An antibody Fv against a Bacillales glutaredoxin family protein

The most distinctive residue at this site is a cysteine, the first in the Cys-Pro-Lys-Cys motif of the target, a glutaredoxin family protein from Bacillales. All structures and binding effects here come from computation rather than measurement.

Target: MKLYTQNVCPKCMLAKMWIQQSGKEVEYINLDEHEELREVLRSKGLSSLPVLEVDGEFITDQNEIQQVFLG

Starting Fv: VH: EVQLVESGGGLVQPGGSLRLSCAASGFSVSDVPIHWVRQAPGKGLEWVGALYVTGRIDYNSNLKSRFTISRDTSKNTVYLQMNSLRAEDTAVYYCARPNGDTLGYALGYWGQGTLVTVSS VL: DIQMTQSPSSLSASVGDRVTITCRASESIRFELSWYQQKPGKAPKLLIYNADTLQSGVPSRFSGSGSGTDFTLTISSLQPEDFATYYCKQEVRSPYTFGQGTKVEIK

Folding the sequences together gives this model.
């Protein structure tokens, strides 16, 4: 699983807390350092952060992200 | 709370130079892109440039040779250095930053602006 | 550079009217368009981003729509505080460009 974030992102901080509580392994990708990946995500019609990628599917709904990690 | 405060505007003769400051509070200027936008009196908005987190800078191509953007993280401040000023550079200059929690660069936070007047 | 053309340049309307402002891009900008409101002597205020997403704290009478090249800002019931100039801005690539503005006057 990958979580796409940026430096100033309150919802990203919340998602990181859920991940830590779950104990699941997640790769963090900071888009402030990866402008090319930001453009890729924008070209897919995504507009908000964080973005959770699970098996090639992109999840942006905060309740869905929470359910992935905390059930 | 997020705040941006511009300063350094004033009256300057054509051919002169001026450095504007954008002092930030509530966040680090090294953590978000900072944009400069200007507005000539009675006219529309014009994007001047942006300084990104990596240090990369984009400029409006019409202004690139005369304007530079820099930052001083110890003062949490972004600068707009303007050289070889012309009458058409007369404007209110704003600094702005994007929202958090967004992929795009829509400018959710703005300073109050500082007026630059270029006049003989 | 991507040119943004707003229409109309200005309009007059009464309190309670439905107001529609359009913005056309010279090439596709997908959904990467924002709308700003500016009152005299004040900084611009973000209303809508990504064509249709309402900025936090903006009244629900504001809405945006469109994709590609044609975009619309709608005020469903104009209020006295909506007297302002409105700008669209494309965010797809630098140099980021604004439309010329639409001045909304309350009759």

Binder residues are marked HC (heavy chain) or LC (light chain), and unmarked residues are the target's. Numbering is sequential along each chain, not an antibody scheme. Initially, HC CDR3 runs from Cys9 to the helix carrying Arg38 and Arg42 and the loop from Leu46 to Leu49, with the other CDRs around it.

1. With HC T54N/D101E/L103Y, predicted binding drops sharply. In CDR3, HC Asp101 lies against Cys9 and Lys11 and hydrogen-bonds to the Lys11 and Leu49 backbones. Glutamate, one carbon longer, gives all that up. HC Tyr103 keeps the leucine's neighbors and reaches Leu31, but loses the main-chain bond to Ser47. HC Asn54 stays peripheral, so the CDR3 edits are the likelier cause.

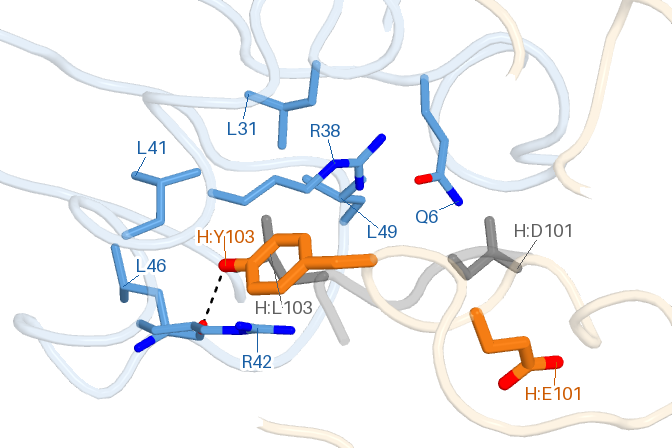
HC L103Y/D101E near Gln6, Arg38, Arg42 and Leu49, with old side chains gray, new ones orange and target residues blue. Only one of the repeated predictions is pictured each time, with dashes for its possible hydrogen bonds; the text goes by what most predictions agree on, which may be fewer bonds.

2. HC S30T/Y105S makes for a worse binder in the model. Position 30 only grazes Asn7 either way. HC Tyr105, in CDR3, leans on Arg38 and hydrogen-bonds to it, while serine appears too short to reach. The backbone bond from HC Leu103 also shifts from Arg38 to Arg42.

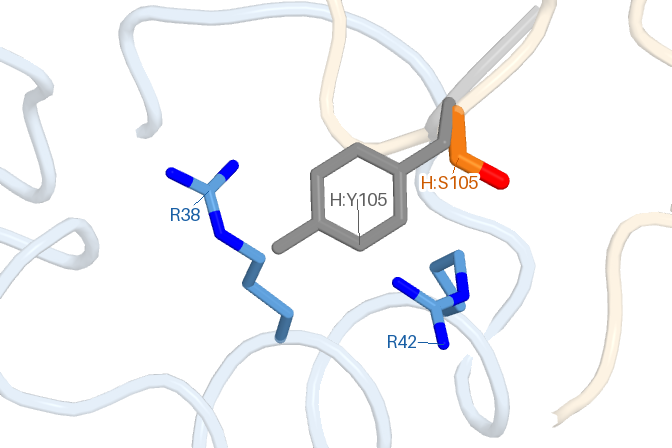
HC Y105S with Arg38 and Arg42.

3. The mutant with HC R56S and LC R30A is predicted to underperform the current lead, still the starting Fv. Each edit removes a salt bridge to the acidic helix: HC Arg56 in CDR2 to Glu35, and LC Arg30 in CDR1 to Glu39. HC Tyr105 picks up Glu35, apparently without making up the difference.

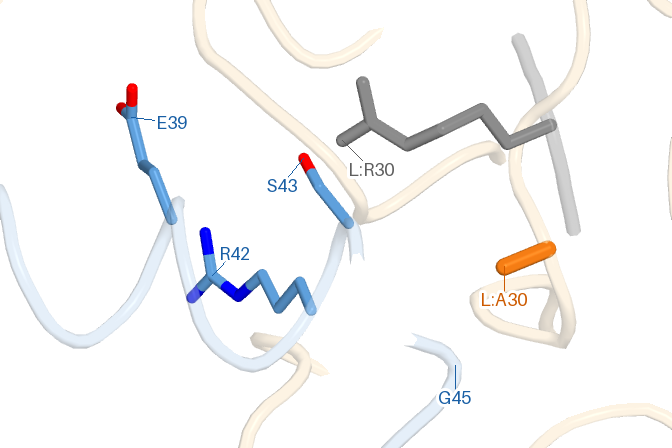
LC R30A with Glu39, Arg42, Ser43 and Gly45.

4. HC Y52G/R56G lowers modelled binding. The Glu35 salt bridge goes again, along with the faint touch of HC Tyr52 on that glutamate, and HC Tyr105 again steps in. The glycines may also loosen CDR2.

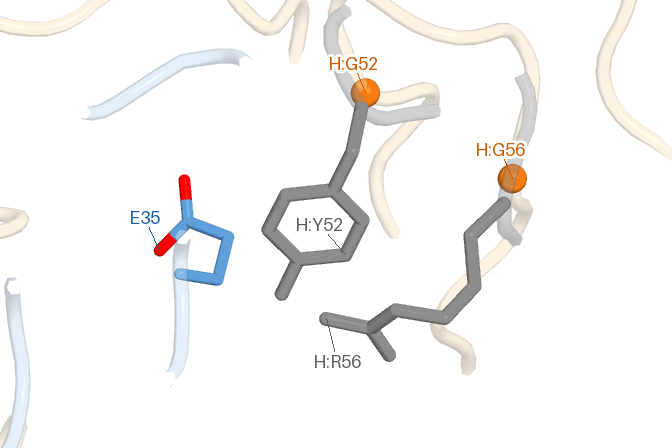
HC R56G/Y52G with Glu35.

5. HC Y52L/D101A/L103A gives a far worse predicted binder, with no reliable placement on the target. HC Leu103 normally nestles among Leu41, Arg42, Leu46, Ser47 and Leu49. Trimming it while removing the HC Asp101 carboxylate plausibly strips CDR3 of its anchors, though the new contacts cannot be read.

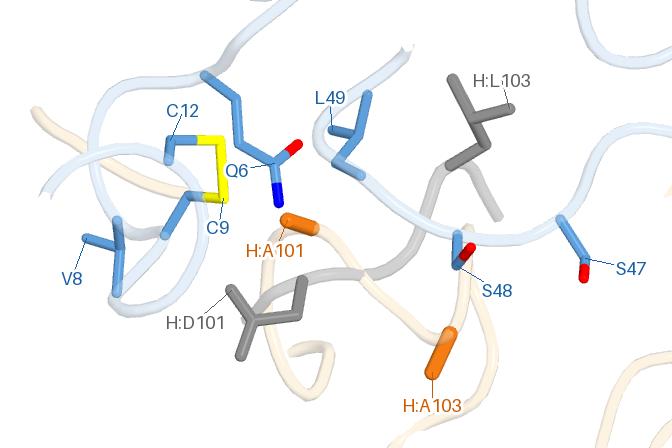
HC L103A/D101A laid onto the earlier design's pose, near Cys9, Cys12, Ser47 and Leu49.

6. HC G100M with LC R30K falls far behind the current lead in the calculation. Methionine adds contact with Val8 and Pro10, which glycine hardly engages, but nearby HC Thr102 loses its backbone bond to Gln6. LC Lys30 keeps the charge yet drops the Glu39 bridge. Either crowding in CDR3 or the lost bridge could be responsible.

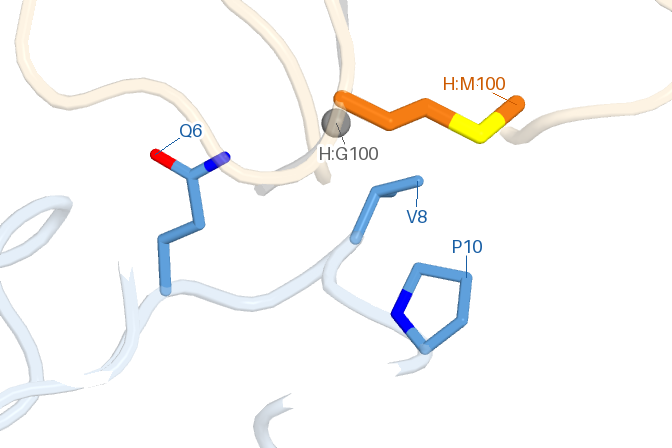
HC G100M with Gln6, Val8 and Pro10.

7. With HC D31S/G104A/Y105F, computed binding drops. HC Ser31 in CDR1 still bonds to Asn7, now through its backbone, and HC Ala104 is as marginal as the glycine was. HC Phe105 keeps its ring on Arg38 but cannot hydrogen-bond. The missing hydroxyl may matter, although it is not tested alone.

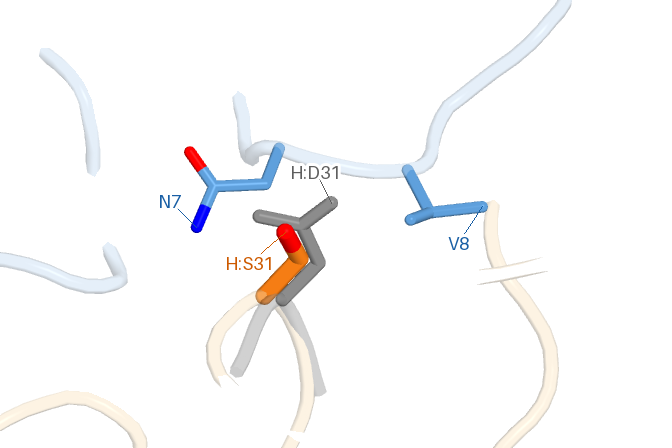
HC D31S with Asn7 and Val8.

8. HC G100A with LC V92L makes for a better predicted binder and becomes the current lead. The alanine methyl rests on Val8, suggesting that a small group fits where methionine may crowd. LC Leu92 in CDR3 just reaches Glu39 and Arg42. HC Thr102 gains bonds to Arg38 and the Ser47 backbone, while LC Asn50 loses its bond to Ser47. The edits share the credit.

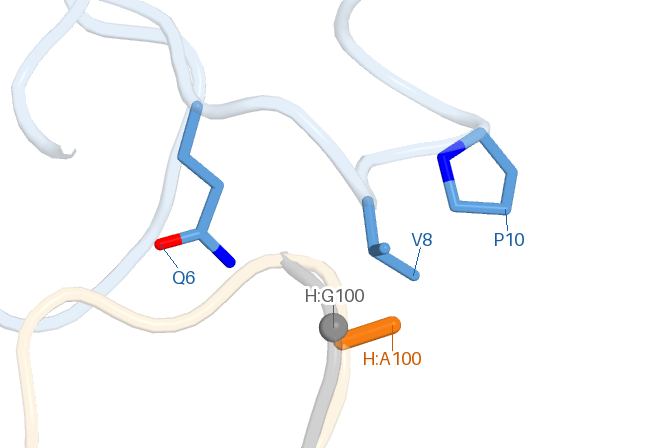
HC G100A with Gln6, Val8 and Pro10.

9. The mutant with HC R56G/D101L and LC F31M is predicted to do far worse than the new lead, and its docking is uncertain. Leucine resembles aspartate in shape but cannot accept a hydrogen bond from the Lys11 backbone. The Glu35 bridge is sacrificed too, as is the LC Phe31 ring against Gly45 and Ser47.

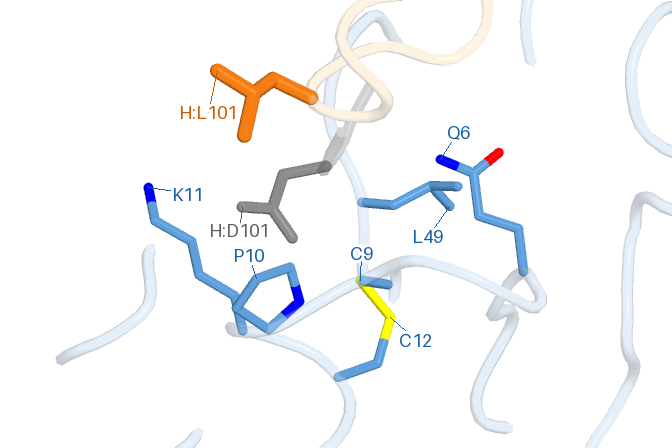
HC D101L with Cys9, Pro10, Lys11, Cys12 and Leu49.

10. HC R56K with LC R30W cuts modelled binding steeply. Lysine fails to hold Glu35, so positive charge alone seems insufficient at HC position 56. LC Arg30 only brushes Arg42 and Ser43 in the current lead. Tryptophan settles against Ser43, but HC Thr102 loses its recent bonds and HC Tyr105 leaves Arg42.

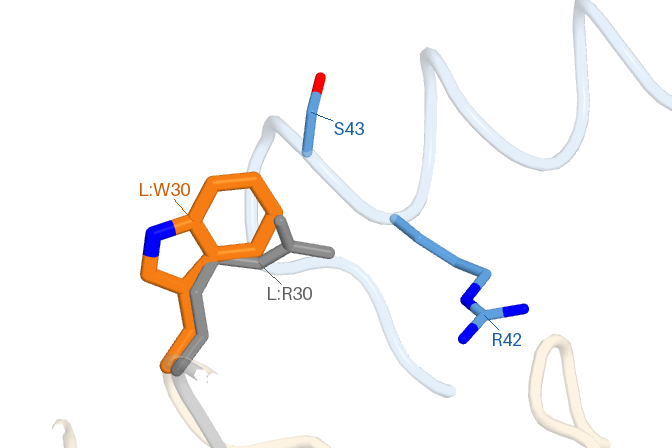
LC R30W with Arg42 and Ser43.

11. HC D101I with LC R30Y yields a much worse computed binder, which the model cannot place convincingly. HC Asp101 sits at the start of the Pro10 to Cys12 helix, where exposed backbone NH groups typically welcome a carboxylate. A branched hydrocarbon probably suits that spot poorly, though the tyrosine may contribute.

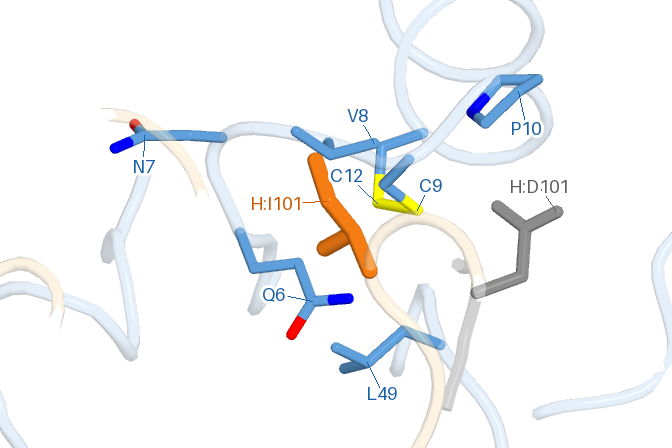
HC D101I laid onto the earlier design's pose, near Val8, Cys9, Pro10 and Cys12.

12. HC D31L/T54H/T102W is predicted to underperform the current lead by a wide margin. HC His54 gains bonds to the Asp32 and Glu33 backbones. However, HC Leu31 loses the Asn7 hydrogen bond, and HC Trp102 merely rests on Ser47, without threonine's bonds to Arg38 and Ser47. The CDR2 gain apparently cannot offset these losses.

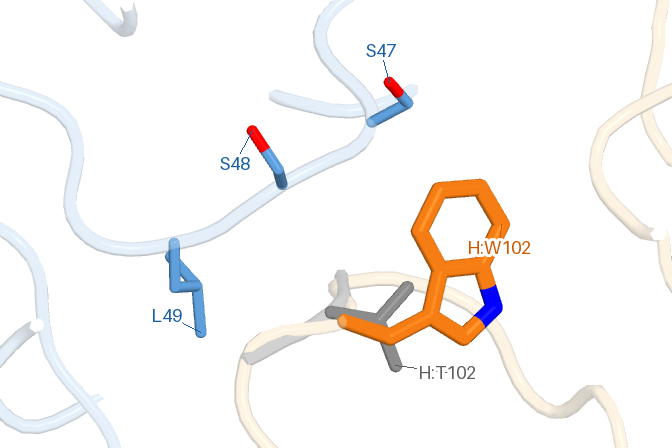
HC T102W with Ser47, Ser48 and Leu49.

13. With HC N99L and LC Y96F, predicted binding rises, and both CDR3 edits join the current lead. The contacts do not explain why: HC position 99 only skims Gln6 before and after, and LC position 96 stays off the target. Glu35 swaps its HC Arg56 salt bridge for a hydrogen bond from HC Tyr105, so that bridge is evidently dispensable here.

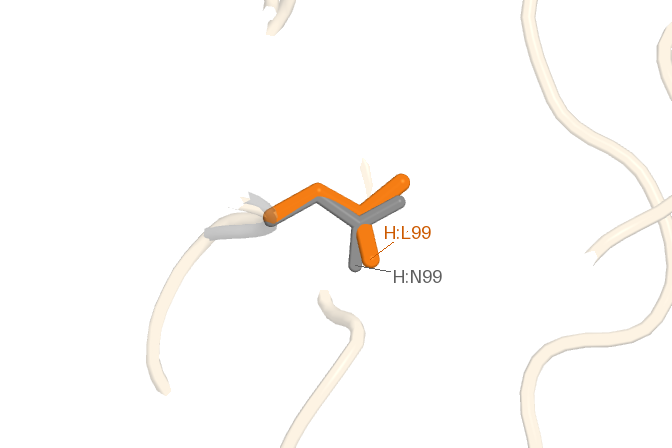
HC N99L, with no target residue close enough to draw.

14. HC D101G with LC F31V makes for a worse binder in the model. Glycine preserves the main-chain bond to Leu49 but abandons Cys9 and Lys11, while LC Val31 no longer reaches Gly45 and Ser47. The setback is milder than in the other mutants at HC position 101, perhaps because glycine forces nothing unsuitable into the site.

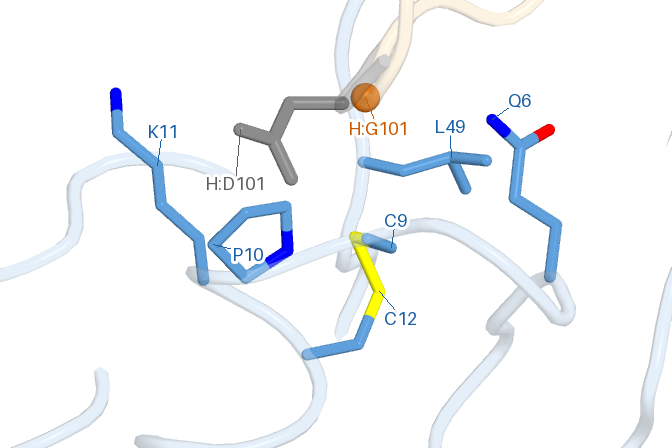
HC D101G with Cys9, Lys11, Cys12 and Leu49.

15. HC D31Y/L103S is computed to fall far below the current lead. HC Tyr31 stays on Asn7, bonding through its backbone. HC Ser103 adds hydrogen bonds to Arg42 and the Leu46 and Ser47 backbones, but gives up nonpolar contact with Leu41 and Leu46. Polar bonds seem a poor substitute for filling this pocket.

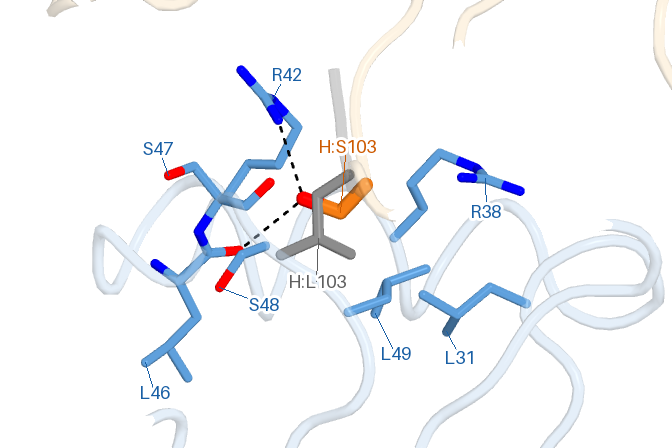
HC L103S with Arg38, Arg42, Leu46, Ser47 and Leu49.

16. With HC P33K/Y52F and LC E91D, modelled binding rises, and all three edits are kept. HC Pro33 in CDR1 is out of contact, whereas lysine forms salt bridges to Asp32 and Glu35, despite lying near Arg38. HC Phe52 closes on Glu35, and LC Asp91 retains the backbone bond to Arg42. HC Thr102 regains Gln6, while HC Tyr105 stops leaning on Arg38. The new bridges are the likeliest benefit, but are not isolated.

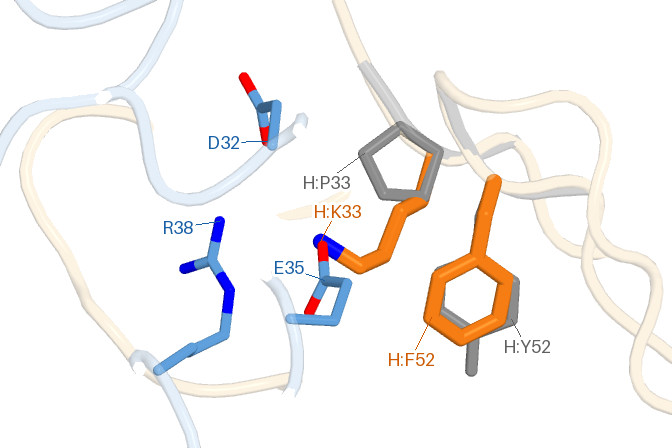
HC P33K/Y52F with Asp32, Glu35 and Arg38.

The best design overall is mutant 16, carrying HC P33K/Y52F/N99L/G100A and LC E91D/V92L/Y96F. It is predicted to bind far better than the starting Fv, with a confidently modelled interface.

Final Fv: VH: EVQLVESGGGLVQPGGSLRLSCAASGFSVSDVKIHWVRQAPGKGLEWVGALFVTGRIDYNSNLKSRFTISRDTSKNTVYLQMNSLRAEDTAVYYCARPLADTLGYALGYWGQGTLVTVSS VL: DIQMTQSPSSLSASVGDRVTITCRASESIRFELSWYQQKPGKAPKLLIYNADTLQSGVPSRFSGSGSGTDFTLTISSLQPEDFATYYCKQDLRSPFTFGQGTKVEIK

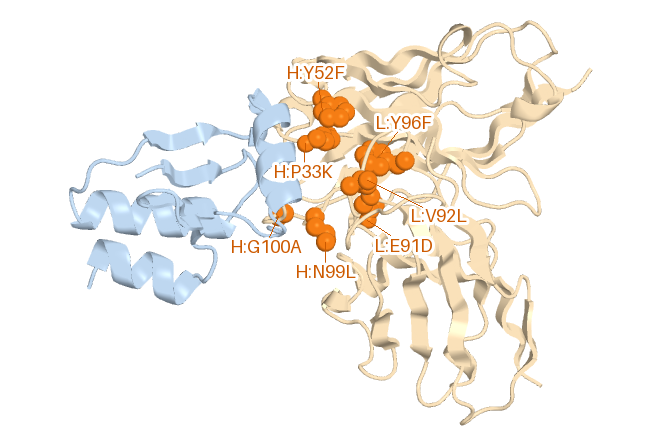
The final complex, with the target pale blue, the binder pale orange and side chains that differ from the start as orange spheres.

The predictions favor an interface built on HC CDR3: a short carboxylate, HC Asp101, at the cysteine motif, and a medium-sized hydrophobe, HC Leu103, among Leu41, Leu46 and Leu49. Beside them, they favor a small HC Ala100 against Val8, a compact HC Thr102, and HC Tyr105, whose ring meets Arg42 and whose hydroxyl can bond to Glu35 and Glu39.

Around that core, the favored design pairs HC Lys33 with Asp32 and Glu35, and LC Glu32 with Arg42, which also bonds to the backbones of LC Asp91 and Leu92. LC Phe31 covers Gly45 and Ser47, and HC Asp31 meets Asn7.

The predictions argue against replacing HC Asp101, making HC Leu103 smaller, polar or aromatic, and adding bulk at HC positions 100 or 102. Mutants lacking HC Arg56 or LC Arg30 also fare worse, although neither arginine ends in a salt bridge. Every mutant combines edits, so these preferences remain inferences.